# Substitutions in a minibinder against a winged helix-turn-helix regulator

A tyrosine in a loop, flanked by an asparagine and a threonine, marked the binding site on this winged helix-turn-helix transcriptional regulator from Methanobrevibacter sp. Beside it lay a helical surface carrying phenylalanines and other nonpolar side chains. Nothing was tested at the bench: all structures and all effects on binding were model predictions.

Target sequence: MNVNTQLNNFPIDNVVQLIRKKWVVQIINDLFFGKTRFHEFKENRPKLSNRVLSSCLKDMEENGLINRIVDRYDKKNVRYYLTEKGQALNKIIYEMAIFSVDNENYTDQTKTELKSVFREKLL

Starting binder, 88 residues: DDEIEKLIKQLKKAARKAPKDSPEYKFLARMIKALKEVQRNPGTSSEERQQVIGEARALYLITSSMYPPPGDDDDDDDDDDEDERRRR

Folding the sequences together gives this model.
Amino acid sequence: MNVNTQLNNFPIDNVVQLIRKKWVVQIINDLFFGKTRFHEFKENRPKLSNRVLSSCLKDMEENGLINRIVDRYDKKNVRYYLTEKGQALNKIIYEMAIFSVDNENYTDQTKTELKSVFREKLL
Amino acid sequence: DDEIEKLIKQLKKAARKAPKDSPEYKFLARMIKALKEVQRNPGTSSEERQQVIGEARALYLITSSMYPPPGDDDDDDDDDDEDERRRR
Repeated sequence: MNVNTQLNNFPIDNVVQLIRKKWVVQIINDLFFGKTRFHEFKENRPKLSNRVLSSCLKDMEENGLINRIVDRYDKKNVRYYLTEKGQALNKIIYEMAIFSVDNENYTDQTKTELKSVFREKLL
Repeated sequence: DDEIEKLIKQLKKAARKAPKDSPEYKFLARMIKALKEVQRNPGTSSEERQQVIGEARALYLITSSMYPPPGDDDDDDDDDDEDERRRR
């Protein structure tokens, strides 16, 4: 085994490859916060096209992060859910949120309240 | 102004859905009050106004994910385009 094999297999590289595609972190966060439908992922994201979102969701499914579920009785009712593997990213998303809050110019009370929401939802 | 009024309406919708003992409910209630104070007080500085608006926007984005609009406000929830290629 050579040094390049060890470097390429370093554990953090595996998670970087899962989340580095544009929008993946944002969509994973949306899923933790209860969004499950295609149009919900586009809310407040005018730069996120249907084609890009479709590609992102397909890649996430292929990487085992989400399942695409079609309603047995209503084929129009398509929903996306985190898998066990996708759910295991919860603490990573939490720490990204905490970093963001601490680097914003919020009042201390707002920082505390935001962290309480993230802790409850993600931990 | 129009953005403050819009934020108040948006946060109130989330507050109706949020459990009363949740951290997001307490945050929603405080922020709605803060927005109303800015709206009523012409002496509020531009910096303070922008601070309150920015914090309210952050709260809106978080709570809109947790408490999507009720179905009675959404008359087009038909999801027959599970494949985007079929849209005209």

The starting binder met the target with its second and third helices. Each mutant was built on the running best and compared with it.

## R30V

R30V, in binder helix 2, was predicted to destabilize the complex greatly. The arginine had formed a salt bridge with target E113 and a hydrogen bond to T110, while lying against Q109. With valine, no reliable binding arrangement emerged. A short hydrocarbon side chain can make neither polar interaction, which probably explained the loss. The starting design remained the running best.

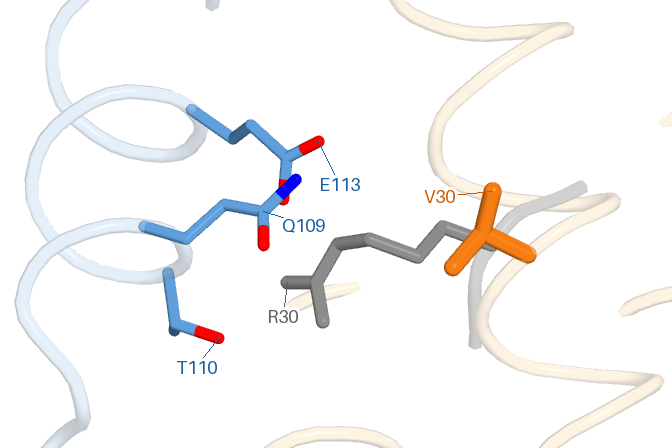
R30V laid onto the earlier pose near target Q109, T110 and E113, with the old side chain gray, the new one orange and target residues blue. In every panel, a dashed line is a polar contact in that particular model; a bond that most other predictions lack is treated as absent in the text.

## E84R

Predicted stability was essentially unchanged by E84R. Neither glutamate nor arginine at this helix 4 position kept a consistent contact with the target, so the charge reversal apparently had little to act on. It was not retained.

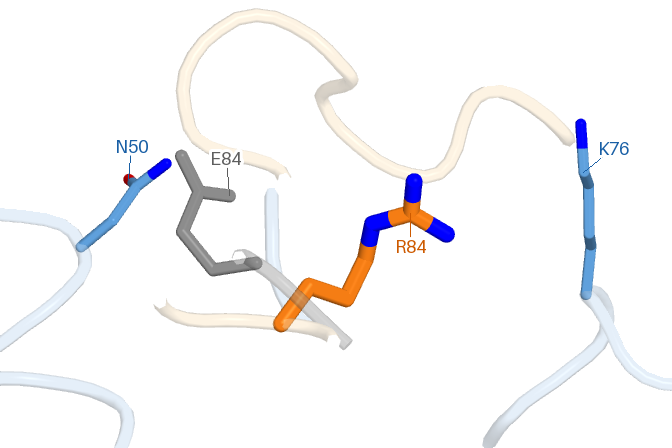
E84R, shown with target N50 and K76.

## M66V

M66V, in helix 3, was predicted to stabilize the complex. Methionine had rested against target F33, V117 and K121, and valine kept F33 and K121. The binder also repositioned: its A58 and I62 reached target L114 and its E55 settled against T107, while its P23 left S116, V117 and E120. The compact nonpolar side chain may have let helix 3 seat better. This mutant became the running best.

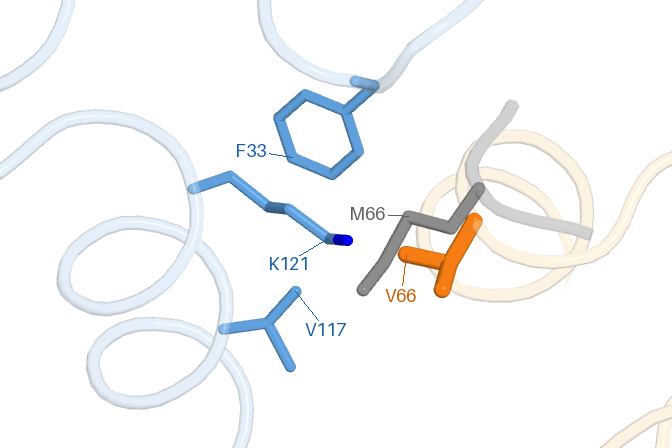
M66V, shown with target F33, V117 and K121.

## E55D

Shortening an acidic side chain in helix 3 with E55D gave a predicted gain in stability. Aspartate preserved the hydrogen bonds to the target's T107 backbone and to T107 and T110, and still lay against Y106 and T110. As the binder adjusted, close packing with T107 passed from position 55 to binder Q51. A shorter, less flexible carboxylate may have held the same bonds at a lower cost in ordering. E55D was carried forward alongside M66V.

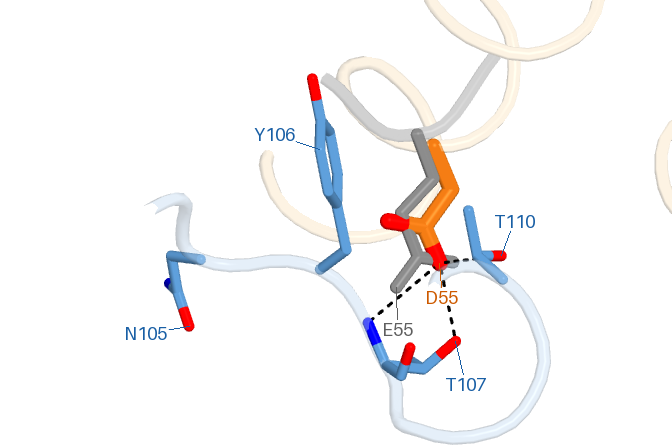
E55D, shown with target N105, Y106, T107 and T110.

## I62E

A large destabilization was predicted for I62E. This helix 3 isoleucine had nestled among target F33, L114, V117 and F118, and the glutamate mutant could not be placed on the target with confidence. Burying a carboxylate among nonpolar groups strips away its water without supplying a partner, a likely cause here. Isoleucine stayed.

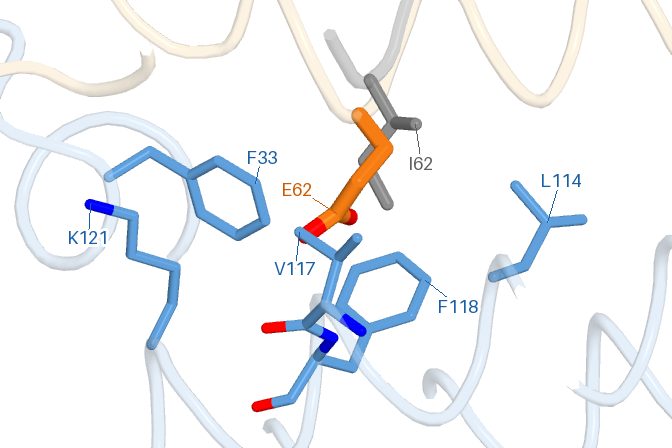
I62E laid onto the earlier pose, with target F33, L114, V117, F118 and K121.

## F27K

F27K, in helix 2, was predicted to leave the complex far less stable. The phenylalanine ring had covered target E113 and V117, whereas the lysine mutant yielded no dependable pose. Although lysine might in principle pair with E113, the result suggested that a broad nonpolar face mattered more. The substitution was dropped.

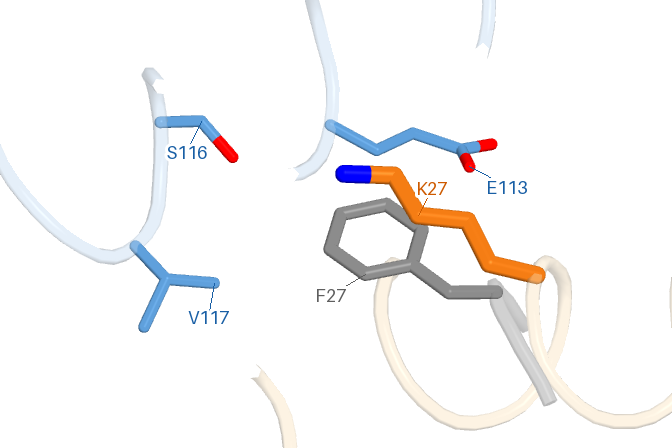
F27K laid onto the earlier pose, with target E113, S116 and V117.

## L61Q

L61Q was predicted to destabilize the complex sharply. Leucine, in helix 3, had only grazed target N44; glutamine made no persistent contact, and the binder moved. So slight a contact did not explain so large an effect. Leucine may have supported the binder's own structure, and it was kept.

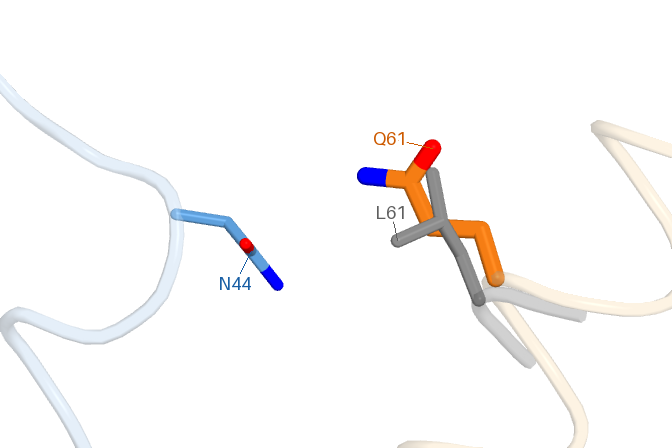
L61Q, shown with target N44.

## V66Q

The complex was predicted to lose stability with V66Q. Glutamine touched the same target residues as valine, F33 and K121, though the binder sat differently. A polar amide was presumably a poorer neighbor for the F33 ring. Since valine had also outperformed methionine, the position seemed to prefer something both short and nonpolar. Valine remained.

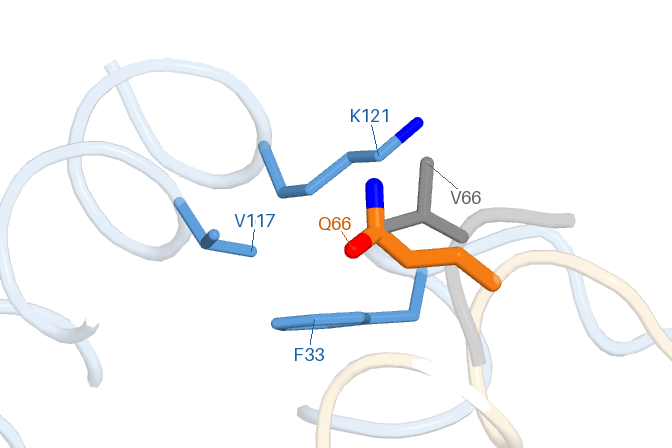
V66Q, shown with target F33, V117 and K121.

## G54N

G54N, in helix 3, was predicted to stabilize the complex greatly. Glycine had only brushed target Y106, but asparagine lay against that residue and hydrogen-bonded to the backbone of N105.

In the adjusted pose, binder Q51 gave up its own bond to the N105 backbone. It instead contacted and hydrogen-bonded to the N105 side chain and bonded to the Y106 backbone, while binder D55 lost its packing with Y106. The added amide appeared to fill a gap and extend the polar network along this loop. G54N joined M66V and E55D in the running best.

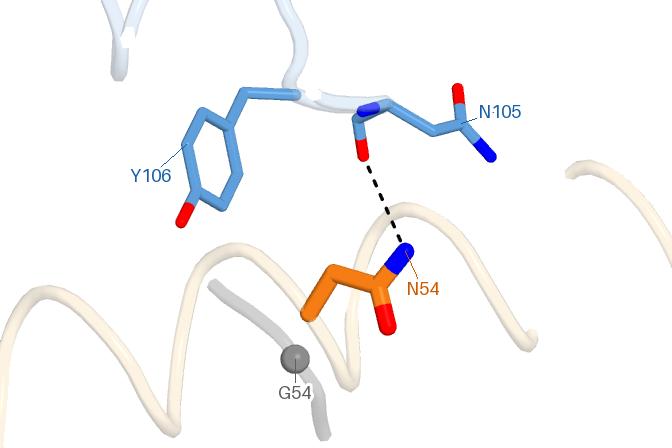
G54N, shown with target N105 and Y106.

## D77E

D77E, in the binder's acidic loop, had no clear effect on predicted stability. Aspartate had touched target K76 and hydrogen-bonded to the N77 backbone, but also sat near the like charge of D74. Glutamate held no regular contact in the altered pose. The lost attraction and repulsion may have cancelled, or both may have been minor. Aspartate was retained.

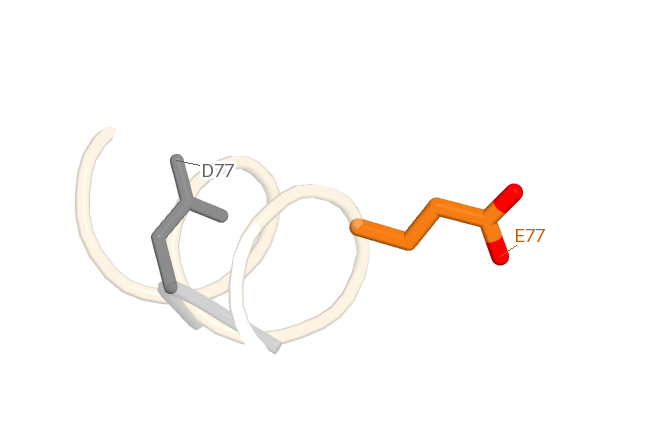
D77E, with the old binder laid onto the new pose and no target residue close enough to draw.

## R86Q

With R86Q, the complex was predicted to be about as stable as before. Neither side chain at this helix 4 position engaged the target consistently, in keeping with the indifference to losing its charge. The running best stood.

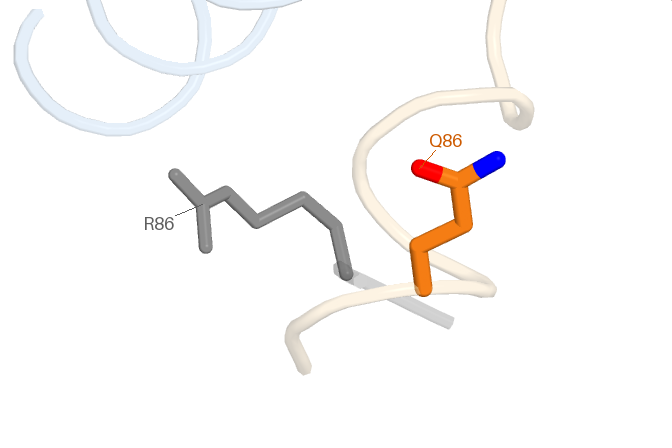
R86Q, with the old binder laid onto the new pose and no target residue within drawing range.

## D76F

D76F, in the acidic loop, brought a large predicted destabilization. Aspartate had rested against target H39, while phenylalanine only skimmed H39 and R37. Farther away, binder Q51 lost its packing with N105 and Y106 and its bond to the Y106 backbone, although binder D55 regained Y106. A small acid probably suited the histidine and arginine better than a bulky ring, but how the disturbance reached Q51 was unclear. The mutant was set aside.

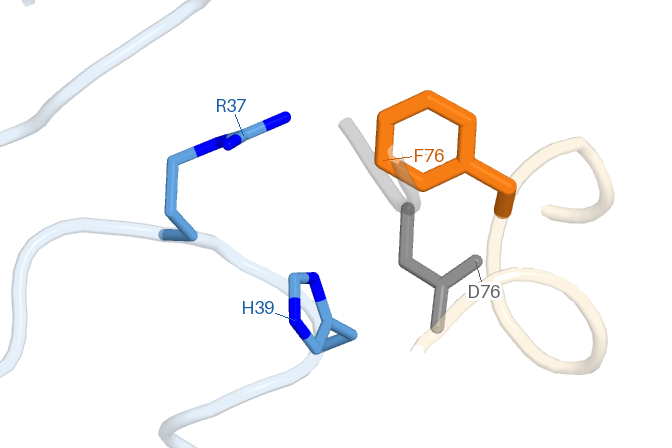
D76F, shown with target R37 and H39.

## E82R

E82R was predicted to be roughly neutral. Glutamate, in helix 4, had no lasting target contact. In a changed pose, arginine lay against target K75 and K76 and hydrogen-bonded to the K75 backbone. Placing a positive charge beside two lysines may have offset these additions. The substitution was not adopted.

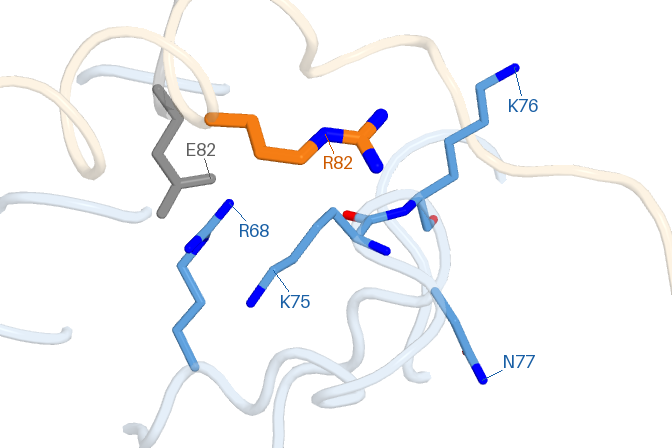
E82R, with the old binder laid onto the new pose and target R68, K75, K76 and N77 drawn.

## L59V

Little difference in stability was predicted for L59V. Leucine, in helix 3, had pressed against target T110 and L114; valine met these and E113 only lightly. The binder moved, bringing its D80 against target F38, which may have compensated for the looser fit. Leucine stayed in place.

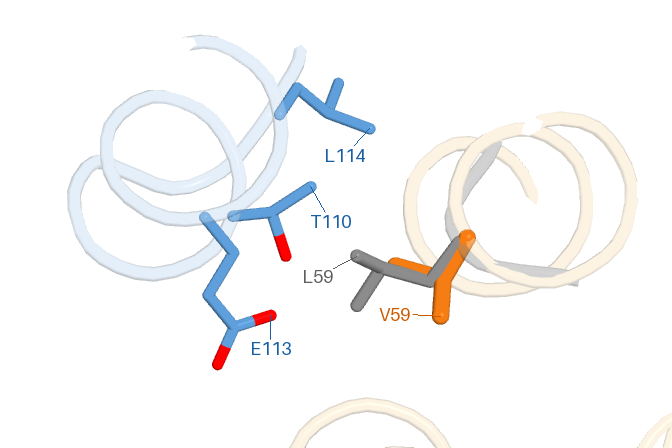
L59V, shown with target T110, E113 and L114.

## E84I

E84I left predicted stability much as it was. The binder's placement changed, but isoleucine, like glutamate and arginine, found no stable partner on the target. Acidic, basic and nonpolar side chains thus fared alike here, and glutamate was kept.

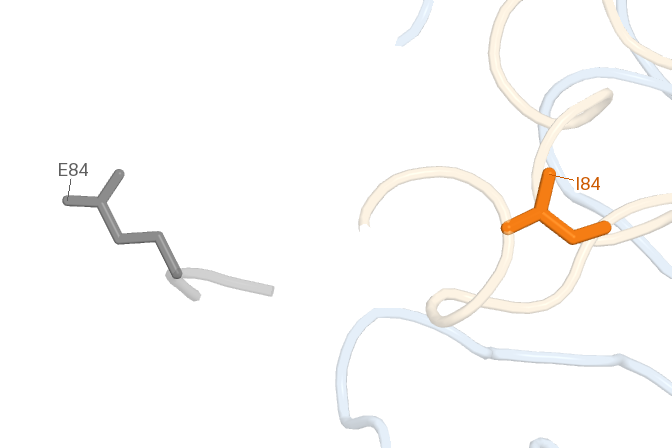
E84I, with the old binder laid onto the new pose and no target residue near enough to show.

## R87Q

R87Q was predicted neither to stabilize nor to destabilize the complex appreciably. Both side chains lacked sustained target contacts, again suggesting that this end of helix 4 contributed little. It was not carried forward.

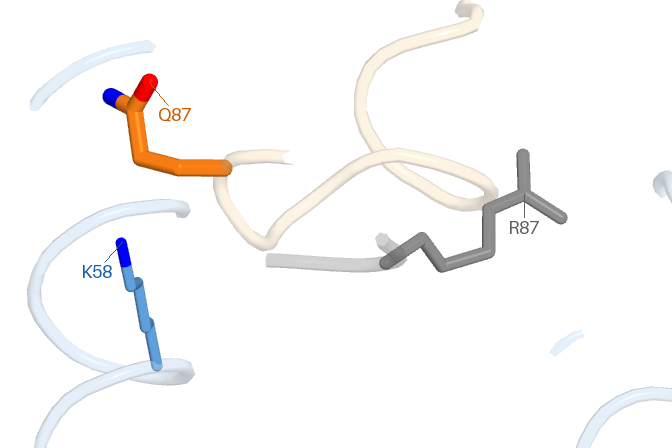
R87Q, with the old binder laid onto the new pose and target K58 drawn.

## The final design

The best design overall was G54N/E55D/M66V, with all three substitutions in helix 3. Its complex was predicted to be far more stable than the starting one, and its interface was modelled with confidence.

Final binder: DDEIEKLIKQLKKAARKAPKDSPEYKFLARMIKALKEVQRNPGTSSEERQQVINDARALYLITSSVYPPPGDDDDDDDDDDEDERRRR

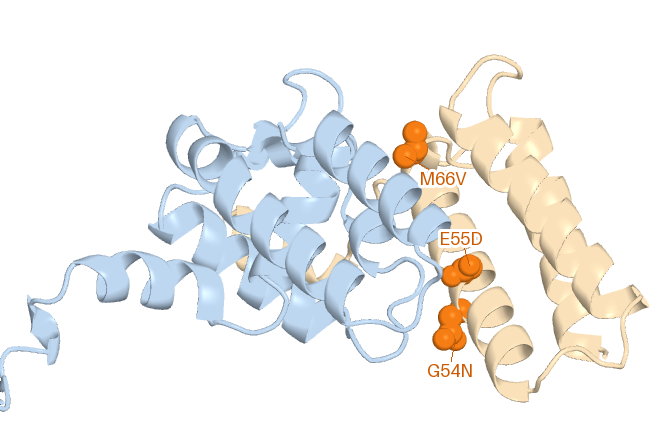
The final complex, with the target pale blue, the binder pale orange and side chains that differ from the start as orange spheres.

## What the predictions favored

The target's N105–T107 loop and neighboring T110 favored hydrogen-bonding side chains: amides at binder positions 51 and 54, and aspartate over glutamate at 55. The nonpolar patch of F33, L114, V117 and F118 favored isoleucine at binder 62, with a compact valine at 66 on its edge. From helix 2, the preferred residues were phenylalanine at 27, against target V117 and E113, and arginine at 30, bonding to E113 and T110.

The predictions argued against charge at binder positions 27 and 62, glutamine at 61 and 66, valine at 30, and an aromatic ring in place of D76. Position 59 tolerated a smaller nonpolar residue, while the substitutions at 77 and in helix 4 made little difference, even when they added contacts.